Stepwise substitution of an antibody Fv against a SPOR domain-containing protein

The starting design was an antibody Fv modelled against a SPOR domain-containing protein from Bacillota. Its heavy-chain loops lay across the target's strands, its light-chain loops met a helical patch, and both chains reached the target's N-terminus. Residues are numbered sequentially along each chain shown, not by an antibody scheme.

Target sequence: MWTAIYMVEGAEAAKELGEKLKAEGFLVKVKPFAKEGDNIVYKILVPEFEADDAQTVLIDLGLGY

Starting design: VH: QVQLVQSGAEVKKPGASVKVSCKAFGYFFILNDLHWVRQAPGQGLEWVGWIDPLDGETNYAQKFQGRVTMTRDTSISTAYMELSRLRSDDTAVYYCARLADIPSRFDIWGQGTMVTVSS VL: DIQMTQSPSSVSASVGDRVTIACRASESISNHLNWYQQRPGKAPQLLIYAASTLQSGVPSRFSGSGSGTDFTLTINSLQPEDFATYYCQQVSKDPATFGGGTKLEIK

Computed backbone of the complex, before any changes:
């Protein structure tokens, strides 16, 4: 199953983070989550069994929850 | 109010198919995957599979592969599970459940649909 | 597939008792474990997710603990409405398997 590991505002930023995680070897989905004013907030999803490793990569990038 | 409302009880003969519906209310249907879980009378919960309503991607438990088909109609916020070549041990209550994915948990369940398979 | 072994299969207890239910995974699932309560004739309801986090609206007498392969659900000061069957579920890998259930009955 797919789980969300991060939220990011803007389609370009979401695509960029998604590509960076794919480059680290993760399967990635990007889905809309909410609209904040004129911007869309996106969630970044990985397979559940990869979520802990993907969160470690986010922390190493300075983006951890 | 967030809820999932399922279609009514079904009685089928062995070899038939059944299609159970699950209609979403109170949230944006495409934002969350829907999982299907069944429970035979007096037994535990058994995971069947999921559908991503955004693009229609699915994954099924191996024991249902080739017999189950999950679909959705986003225009009416409804998911479907079809189980073919029914046999008596398919008699169960079938639930749909919403996946909340931060973190993964089934936070909303349908009321269940009883499917009885008898000769 | 990851097997989830739940024990005991049933327990009899009195109002006010402390009840503990165990769940064991056949391989490490980190904290990717949820607990559900199912009352007779009703759909399951989420109690606990991520091994130890209470779902909104769940009374504080419920608690969860564990990580890796061994997990516990605890009900402090059992109430009449707590009669139900309890299921653990791993969500680490598909199929998202459930434990066999623990039926909680009043003495």
């Amino acid at each position: 199953m797919w789980t969300a590991i991060y939220m990011v505002e803007g389609a370009e930023a979401a695509k960029e983070l998604g590509e960076k995680l794919k480059a680290e070897g993760f399967l990635v989905k990007v889905k809309p989550f909410a609209k904040e004013g004129d911007n869309i907030v996106y969630k970044i999803l990985v397979p559940e069994f990869e979520a802990d490793d993907a969160q470690t990569v986010l922390i190493d990038l300075g983006l951890g929850y | 109010q967030v809820q999932l409302v399922q279609s009514g009880a079904e009685v089928k003969k062995p070899g038939a198919s059944v299609k159970v519906s699950c209609k979403a209310f109170g949230y944006f249907f495409i934002l969350n995957d829907l999982h299907w879980v069944r429970q035979a009378p007096g037994q535990g919960l058994e995971w069947v599979g999921w559908i991503d309503p955004l693009d229609g991607e699915t994954n099924y438990a191996q024991k249902f592969q080739g017999r189950v088909t999950m679909t959705r109609d986003t225009s009416i916020s409804t998911a479907y599970m079809e189980l073919s070549r029914l046999r008596s041990d398919d008699t169960a209550v079938y639930y749909c459940a919403r996946l909340a994915d931060i973190p993964s948990r089934f936070d909303i369940w349908g009321q269940g649909t009883m499917v009885t398979v008898s000769s | 597939d990851i097997q989830m072994t739940q024990s005991p299969s049933s327990v009899s207890a009195s109002v006010g008792d402390r009840v503990t239910i165990a769940c064991r995974a056949s391989e490490s699932i980190s904290n990717h474990l949820n607990w559900y309560q199912q009352r007779p004739g009703k759909a399951p309801q989420l109690l606990i997710y991520a091994a130890s986090t209470l779902q909104s609206g769940v009374p504080s007498r419920f608690s969860g603990s564990g990580s890796g392969t061994d997990f516990t659900l605890t009900i402090n000061s059992l109430q009449p409405e707590d009669f139900a069957t309890y299921y653990c579920q791993q969500v680490s890998k598909d199929p998202a398997t459930f434990g066999g259930g623990t039926k909680l009955e009043i003495k």

Heavy-chain D33, D52, E57 and D101 formed salt bridges with a basic patch made of target K29, K31 and K43, while heavy-chain I102 rested against target A4 and M7. Target M1 was surrounded by heavy-chain H35, W50 and L99 and light-chain V91 and D94. At the helical patch, light-chain S30 and H32 hydrogen-bonded to target D52, and light-chain S92 and K93 met target F49.

All structures and outcomes described here were model predictions, and experiments might show different effects on binding. Each step was made from, and compared with, the best design so far, called the template.

1. Light-chain S92→Y raised computed binding. The serine, in CDR-L3, had held target F49 only through a hydrogen bond between the backbones. Tyrosine kept that bond and also packed against F49, so the gain probably came from placing more nonpolar surface against the phenylalanine. This variant became the template.

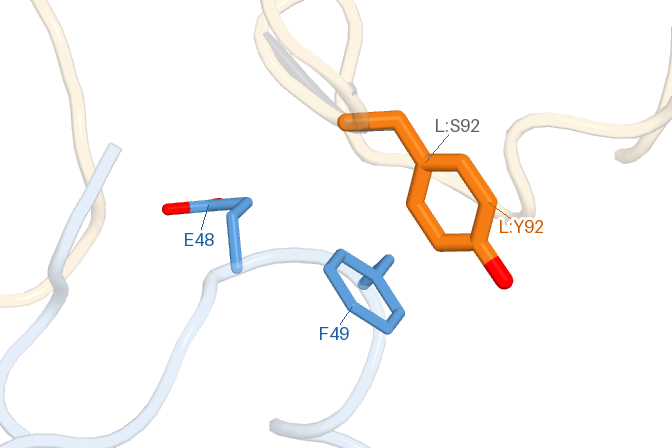
Light-chain S92→Y beside target E48 and F49, with the old side chain in gray, the new one in orange and the target's residues in blue. Throughout, dashed lines are the polar contacts of just the one model drawn; a bond that most other predictions lack is treated as absent in the text.

2. Heavy-chain L31→Y was combined with light-chain A96→E, and predicted affinity was far lower. In the template, the leucine had leaned on target F33 and hydrogen-bonded through its backbone to target K43, while the alanine had only grazed target M1. The variant could not be placed reliably, so it offered no contacts to explain the loss. A charge in the crowded surroundings of M1 may have been unfavorable, but this step did not separate the substitutions. Neither was kept.

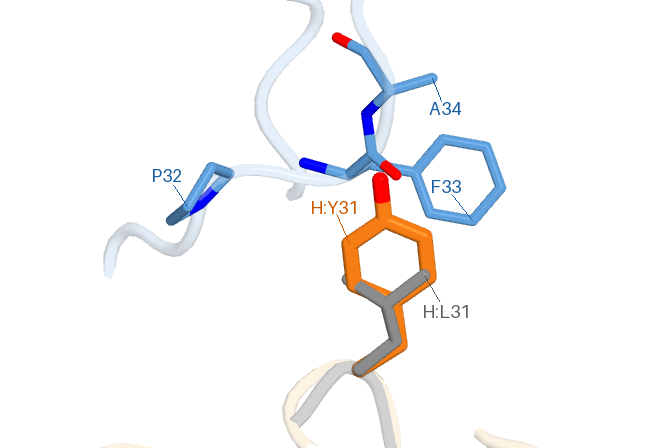
Heavy-chain L31→Y, laid onto the template's pose, with target P32, F33 and A34.

3. With heavy-chain D52→Y and light-chain S30→K, computed binding went down sharply. The tyrosine lay against target K31 but gave up the aspartate's salt bridges to target K29 and K31. Nearby, heavy-chain D33 lost its bridge to K31 and heavy-chain D55 gained one. The new light-chain lysine turned a hydrogen bond with target D52 into a salt bridge. Removing an acid from beside the target's lysines seemed the likelier cause, although neither substitution was tested alone. The template stood.

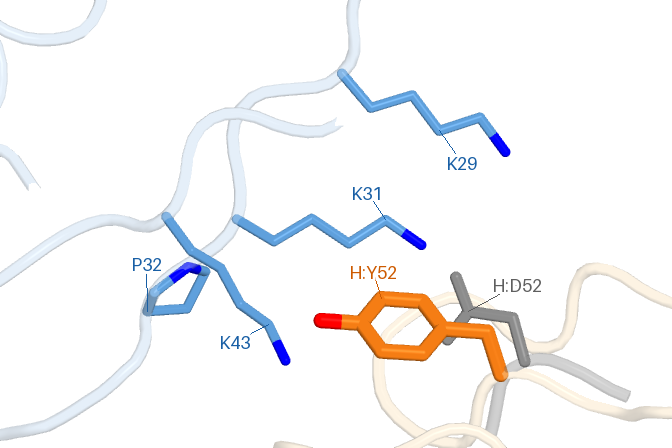
Heavy-chain D52→Y among target K29, K31, P32 and K43.

4. Heavy-chain D33→W and D101→W together gave a much lower predicted affinity. The aspartates had paired with target K31 and K43, respectively. In their place, heavy-chain W33 touched target W2, and heavy-chain W101 spread over target W2, T3, A4 and L45. Heavy-chain W50 lost its hold on target M1 and W2, and heavy-chain L31 its bond to K43. The new aromatic contacts apparently could not make up for these losses, even with heavy-chain D55 and E57 now bridging to K31. The pair was discarded.

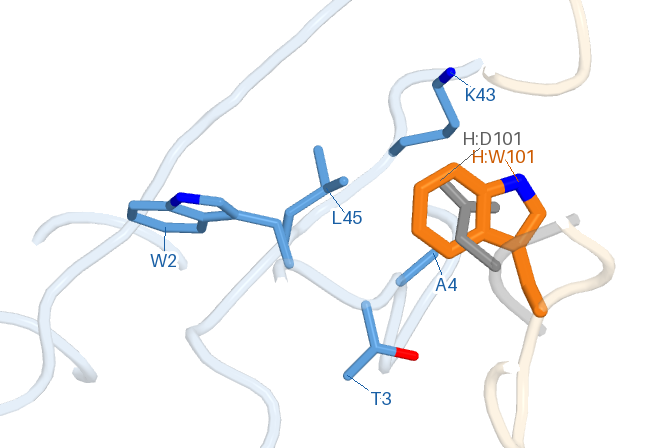
Heavy-chain D101→W with target W2, T3, A4, K43 and L45.

5. Made alone, heavy-chain L31→Y left computed binding about the same. Like leucine, tyrosine rested on target F33 and made the backbone hydrogen bond to target K43, which requires no particular side chain. This suggested that the loss in step 2 had come from light-chain A96→E, either by itself or in combination. The template retained leucine.

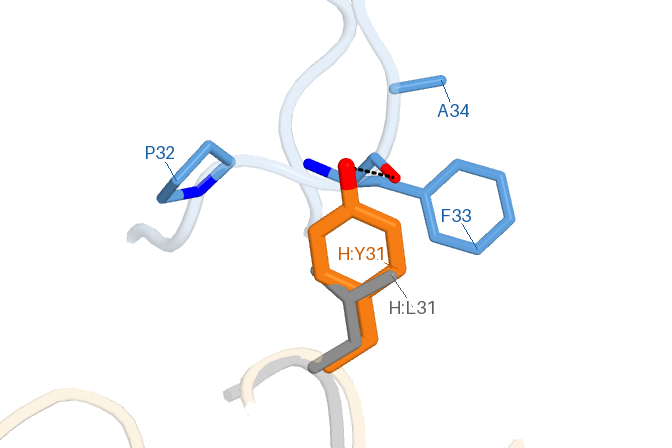
Heavy-chain L31→Y next to target P32, F33 and A34.

6. Light-chain Y92→S and K93→P sent computed binding steeply down. Both original residues had lain against target F49, and no dependable pose was obtained for the variant. The serine reversed step 1. Proline, which restricts the backbone and lacks an amide hydrogen, may also have distorted the stretch of CDR-L3 that bonded to F49, though its share of the loss was unknown. The template was unchanged.

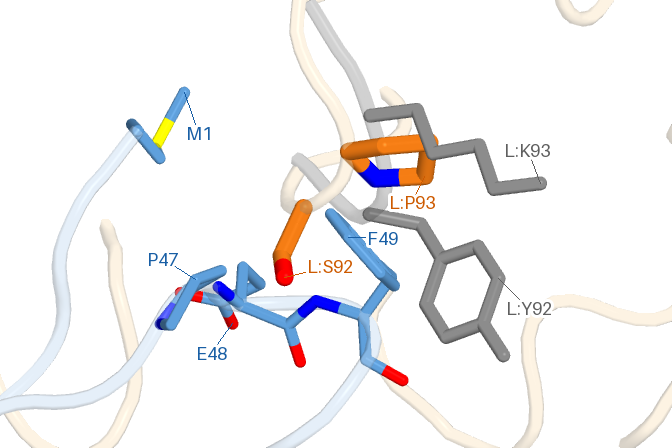
Light-chain Y92→S and K93→P, superimposed on the template's pose, with target M1, P47, E48 and F49.

7. After heavy-chain L99→Q and light-chain K93→R, predicted affinity was higher. The leucine, in CDR-H3, had made nonpolar contact with target M1, whereas glutamine formed a hydrogen bond to the backbone of target W2. Arginine sat against target F49 as lysine had. An amide is well suited to pairing with an exposed strand backbone, which made the new bond a plausible explanation, but the gain could be assigned only to the pair. Both substitutions entered the template.

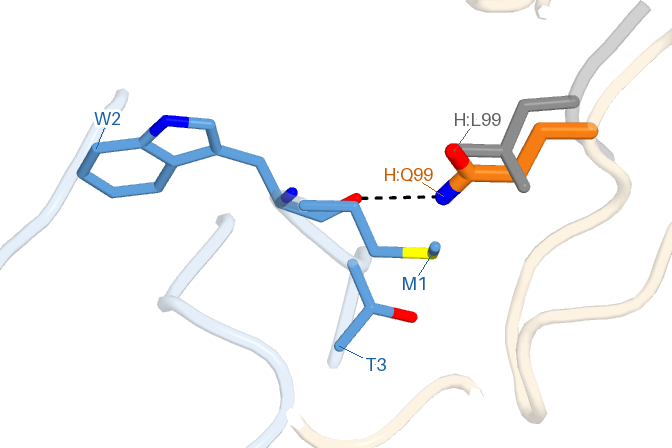
Heavy-chain L99→Q beside target M1, W2 and T3.

8. Pairing heavy-chain L31→W with light-chain Y92→N lowered predicted affinity. Tryptophan extended the leucine's contact with target F33 to P32 and A34, and asparagine preserved both the backbone bond and the contact with target F49. The visible losses lay elsewhere: heavy-chain W50 left target M1, and light-chain H32 lost its hydrogen bond to target E48 and its packing against target D52. Either substitution might have shifted the Fv enough to loosen these contacts, and neither was carried forward.

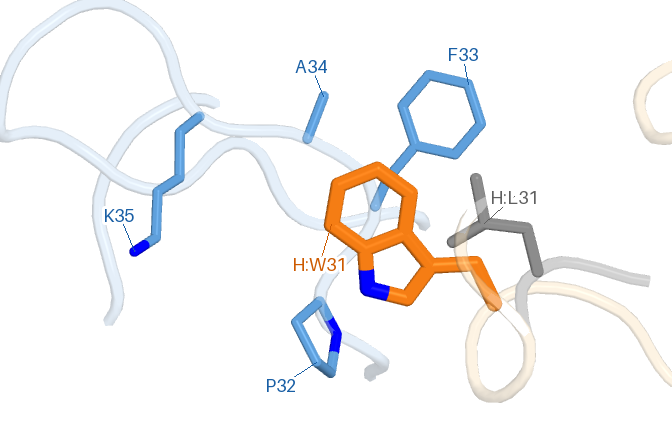
Heavy-chain L31→W with target P32, F33, A34 and K35.

9. Heavy-chain D52→W, on its own, brought computed binding far down. A salt bridge to target K31 was replaced by packing against target K31 and L45. As in step 3, a large neutral ring had taken the place of this CDR-H2 carboxylate, and here no second substitution shared the blame. The position therefore appeared to need negative charge, small size or both, and the template kept its aspartate.

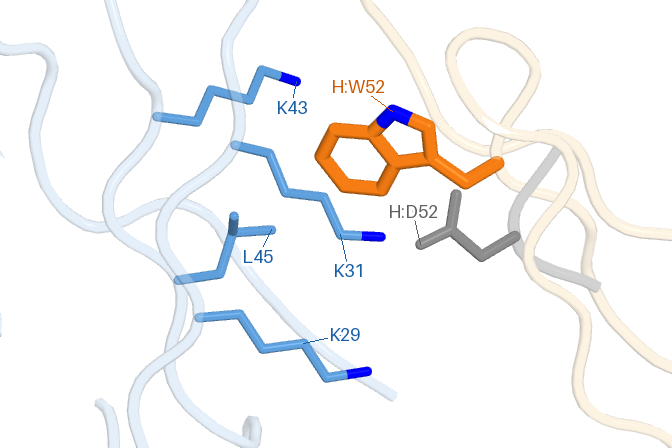
Heavy-chain D52→W among target K29, K31, K43 and L45.

10. With heavy-chain I102→F, computed binding went up. Isoleucine had touched target A4 and I5 in the template. Phenylalanine reached from strand residues T3 and I5 to helical residues E48, A51 and Q55 of the target, while its backbone hydrogen-bonded to target T3 and to the backbone of A4. Light-chain D94 also gained packing against target M1. The ring probably filled the space between strand and helix more completely, seating CDR-H3 along the strand. This variant became the template.

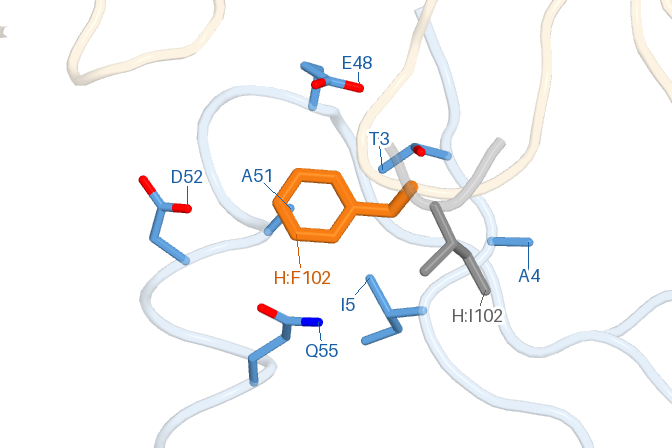
Heavy-chain I102→F with target T3, A4, I5, E48, A51, D52 and Q55.

11. Heavy-chain D101→Q resulted in lower predicted affinity. The aspartate had contacted target A4 and formed a salt bridge with target K43, whereas glutamine merely brushed target T3, A4 and M7. Heavy-chain D33 and D52 lost their bridges to target K31 and K29, respectively, as heavy-chain D55 and E57 turned to K31, and heavy-chain W50 came away from target M1. Together with step 4, this implied that neither polarity nor bulk could stand in for the charge. Aspartate was retained.

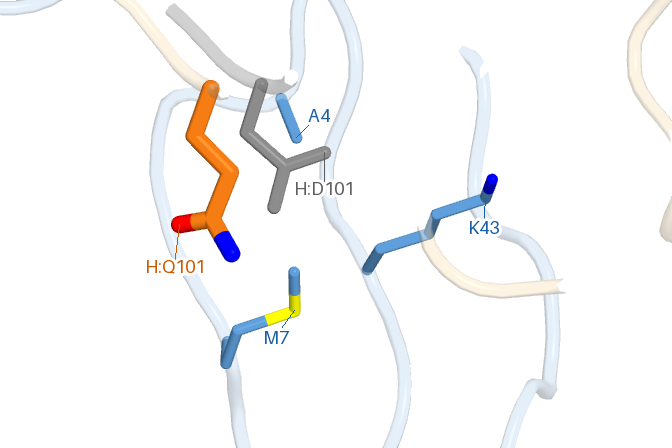
Heavy-chain D101→Q near target A4, M7 and K43.

12. Light-chain Y92→L made no appreciable difference to predicted affinity. Leucine reproduced both the backbone bond and the packing with target F49, suggesting that an aromatic ring was not required. Light-chain S30 lost its hydrogen bond to target D52 without evident net cost. Tyrosine stayed in the template.

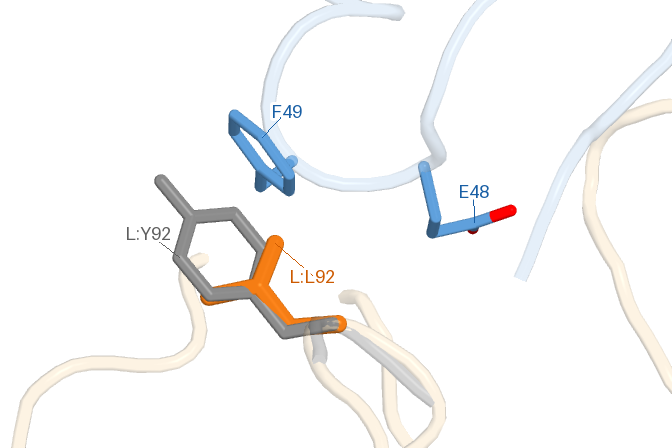
Light-chain Y92→L beside target E48 and F49.

13. On substitution of light-chain Y92→M, computed binding held roughly level. Methionine engaged target F49 in the same way as tyrosine and leucine, so a sizeable, largely nonpolar side chain seemed sufficient. The smaller, polar serine had fared worse, as had asparagine, although the latter was tested only with another substitution. The template was not replaced.

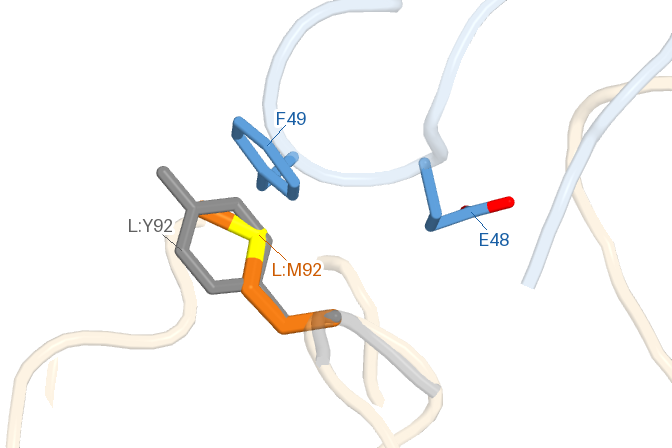
Light-chain Y92→M beside target E48 and F49.

14. Heavy-chain L31→Y, now made on the template from step 10, left predicted affinity essentially unchanged. Tyrosine kept the leucine's contacts with target F33 and K43, added a hydrogen bond to the F33 backbone and reached target A34. The contacts did not explain why these additions brought no benefit. Leucine was kept.

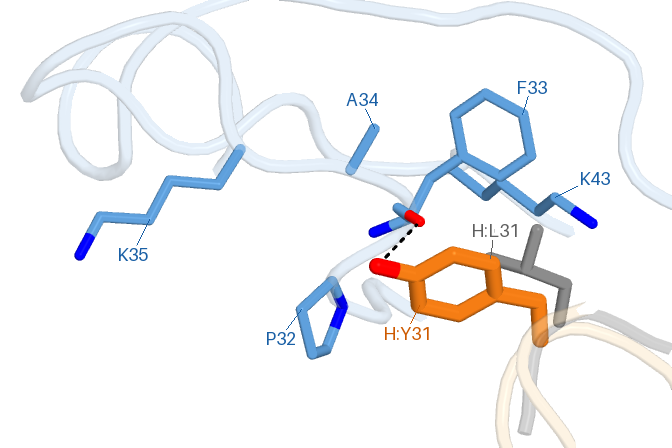
Heavy-chain L31→Y with target P32, F33, A34, K35 and K43.

15. When heavy-chain Q99→I accompanied light-chain V91→M, computed binding went down. Glutamine had lain against target M1 and bonded to the backbone of target W2, but isoleucine made only glancing contact with either. Methionine touched M1 as valine had, and light-chain H32 lost its packing against target D52. The result was consistent with a useful hydrogen bond from the glutamine, though crowding by the longer methionine could also have contributed. Both substitutions were dropped.

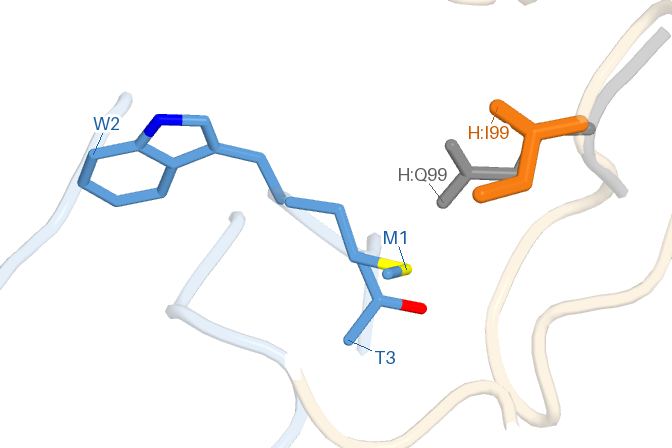
Heavy-chain Q99→I beside target M1, W2 and T3.

The best design overall was the template from step 10, carrying heavy-chain L99→Q and I102→F and light-chain S92→Y and K93→R. Its predicted affinity was far higher than that of the starting design, and its interface was modelled with confidence.

Final design: VH: QVQLVQSGAEVKKPGASVKVSCKAFGYFFILNDLHWVRQAPGQGLEWVGWIDPLDGETNYAQKFQGRVTMTRDTSISTAYMELSRLRSDDTAVYYCARQADFPSRFDIWGQGTMVTVSS VL: DIQMTQSPSSVSASVGDRVTIACRASESISNHLNWYQQRPGKAPQLLIYAASTLQSGVPSRFSGSGSGTDFTLTINSLQPEDFATYYCQQVYRDPATFGGGTKLEIK

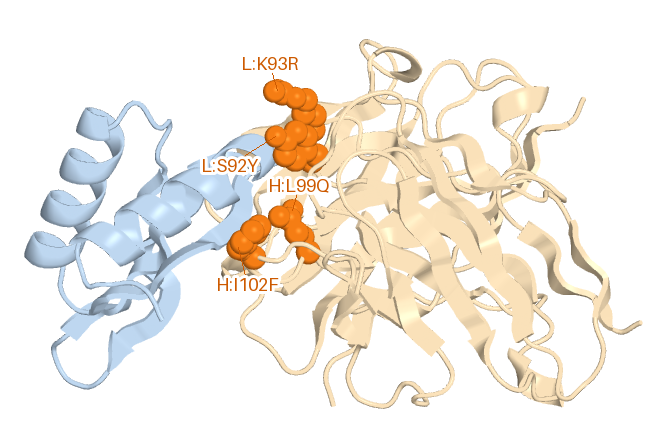
The whole final complex, with the target in pale blue, the binder in pale orange and the side chains that differ from the start as orange spheres.

Against this target, the predictions favored short acidic side chains facing target K29, K31 and K43, most clearly at heavy-chain positions 52 and 101 and probably at 33. They favored phenylalanine at heavy-chain 102, between strand and helix, and tyrosine, leucine or methionine at light-chain 92, against target F49. Glutamine at heavy-chain 99, bonded to the target's backbone, was favored jointly with arginine at light-chain 93, while heavy-chain 31 accepted leucine or tyrosine about equally. The predictions weighed against replacing the heavy-chain aspartates with neutral residues, especially bulky aromatic ones. On the weaker evidence of paired substitutions, they also disfavored proline at light-chain 93 and glutamate at light-chain 96.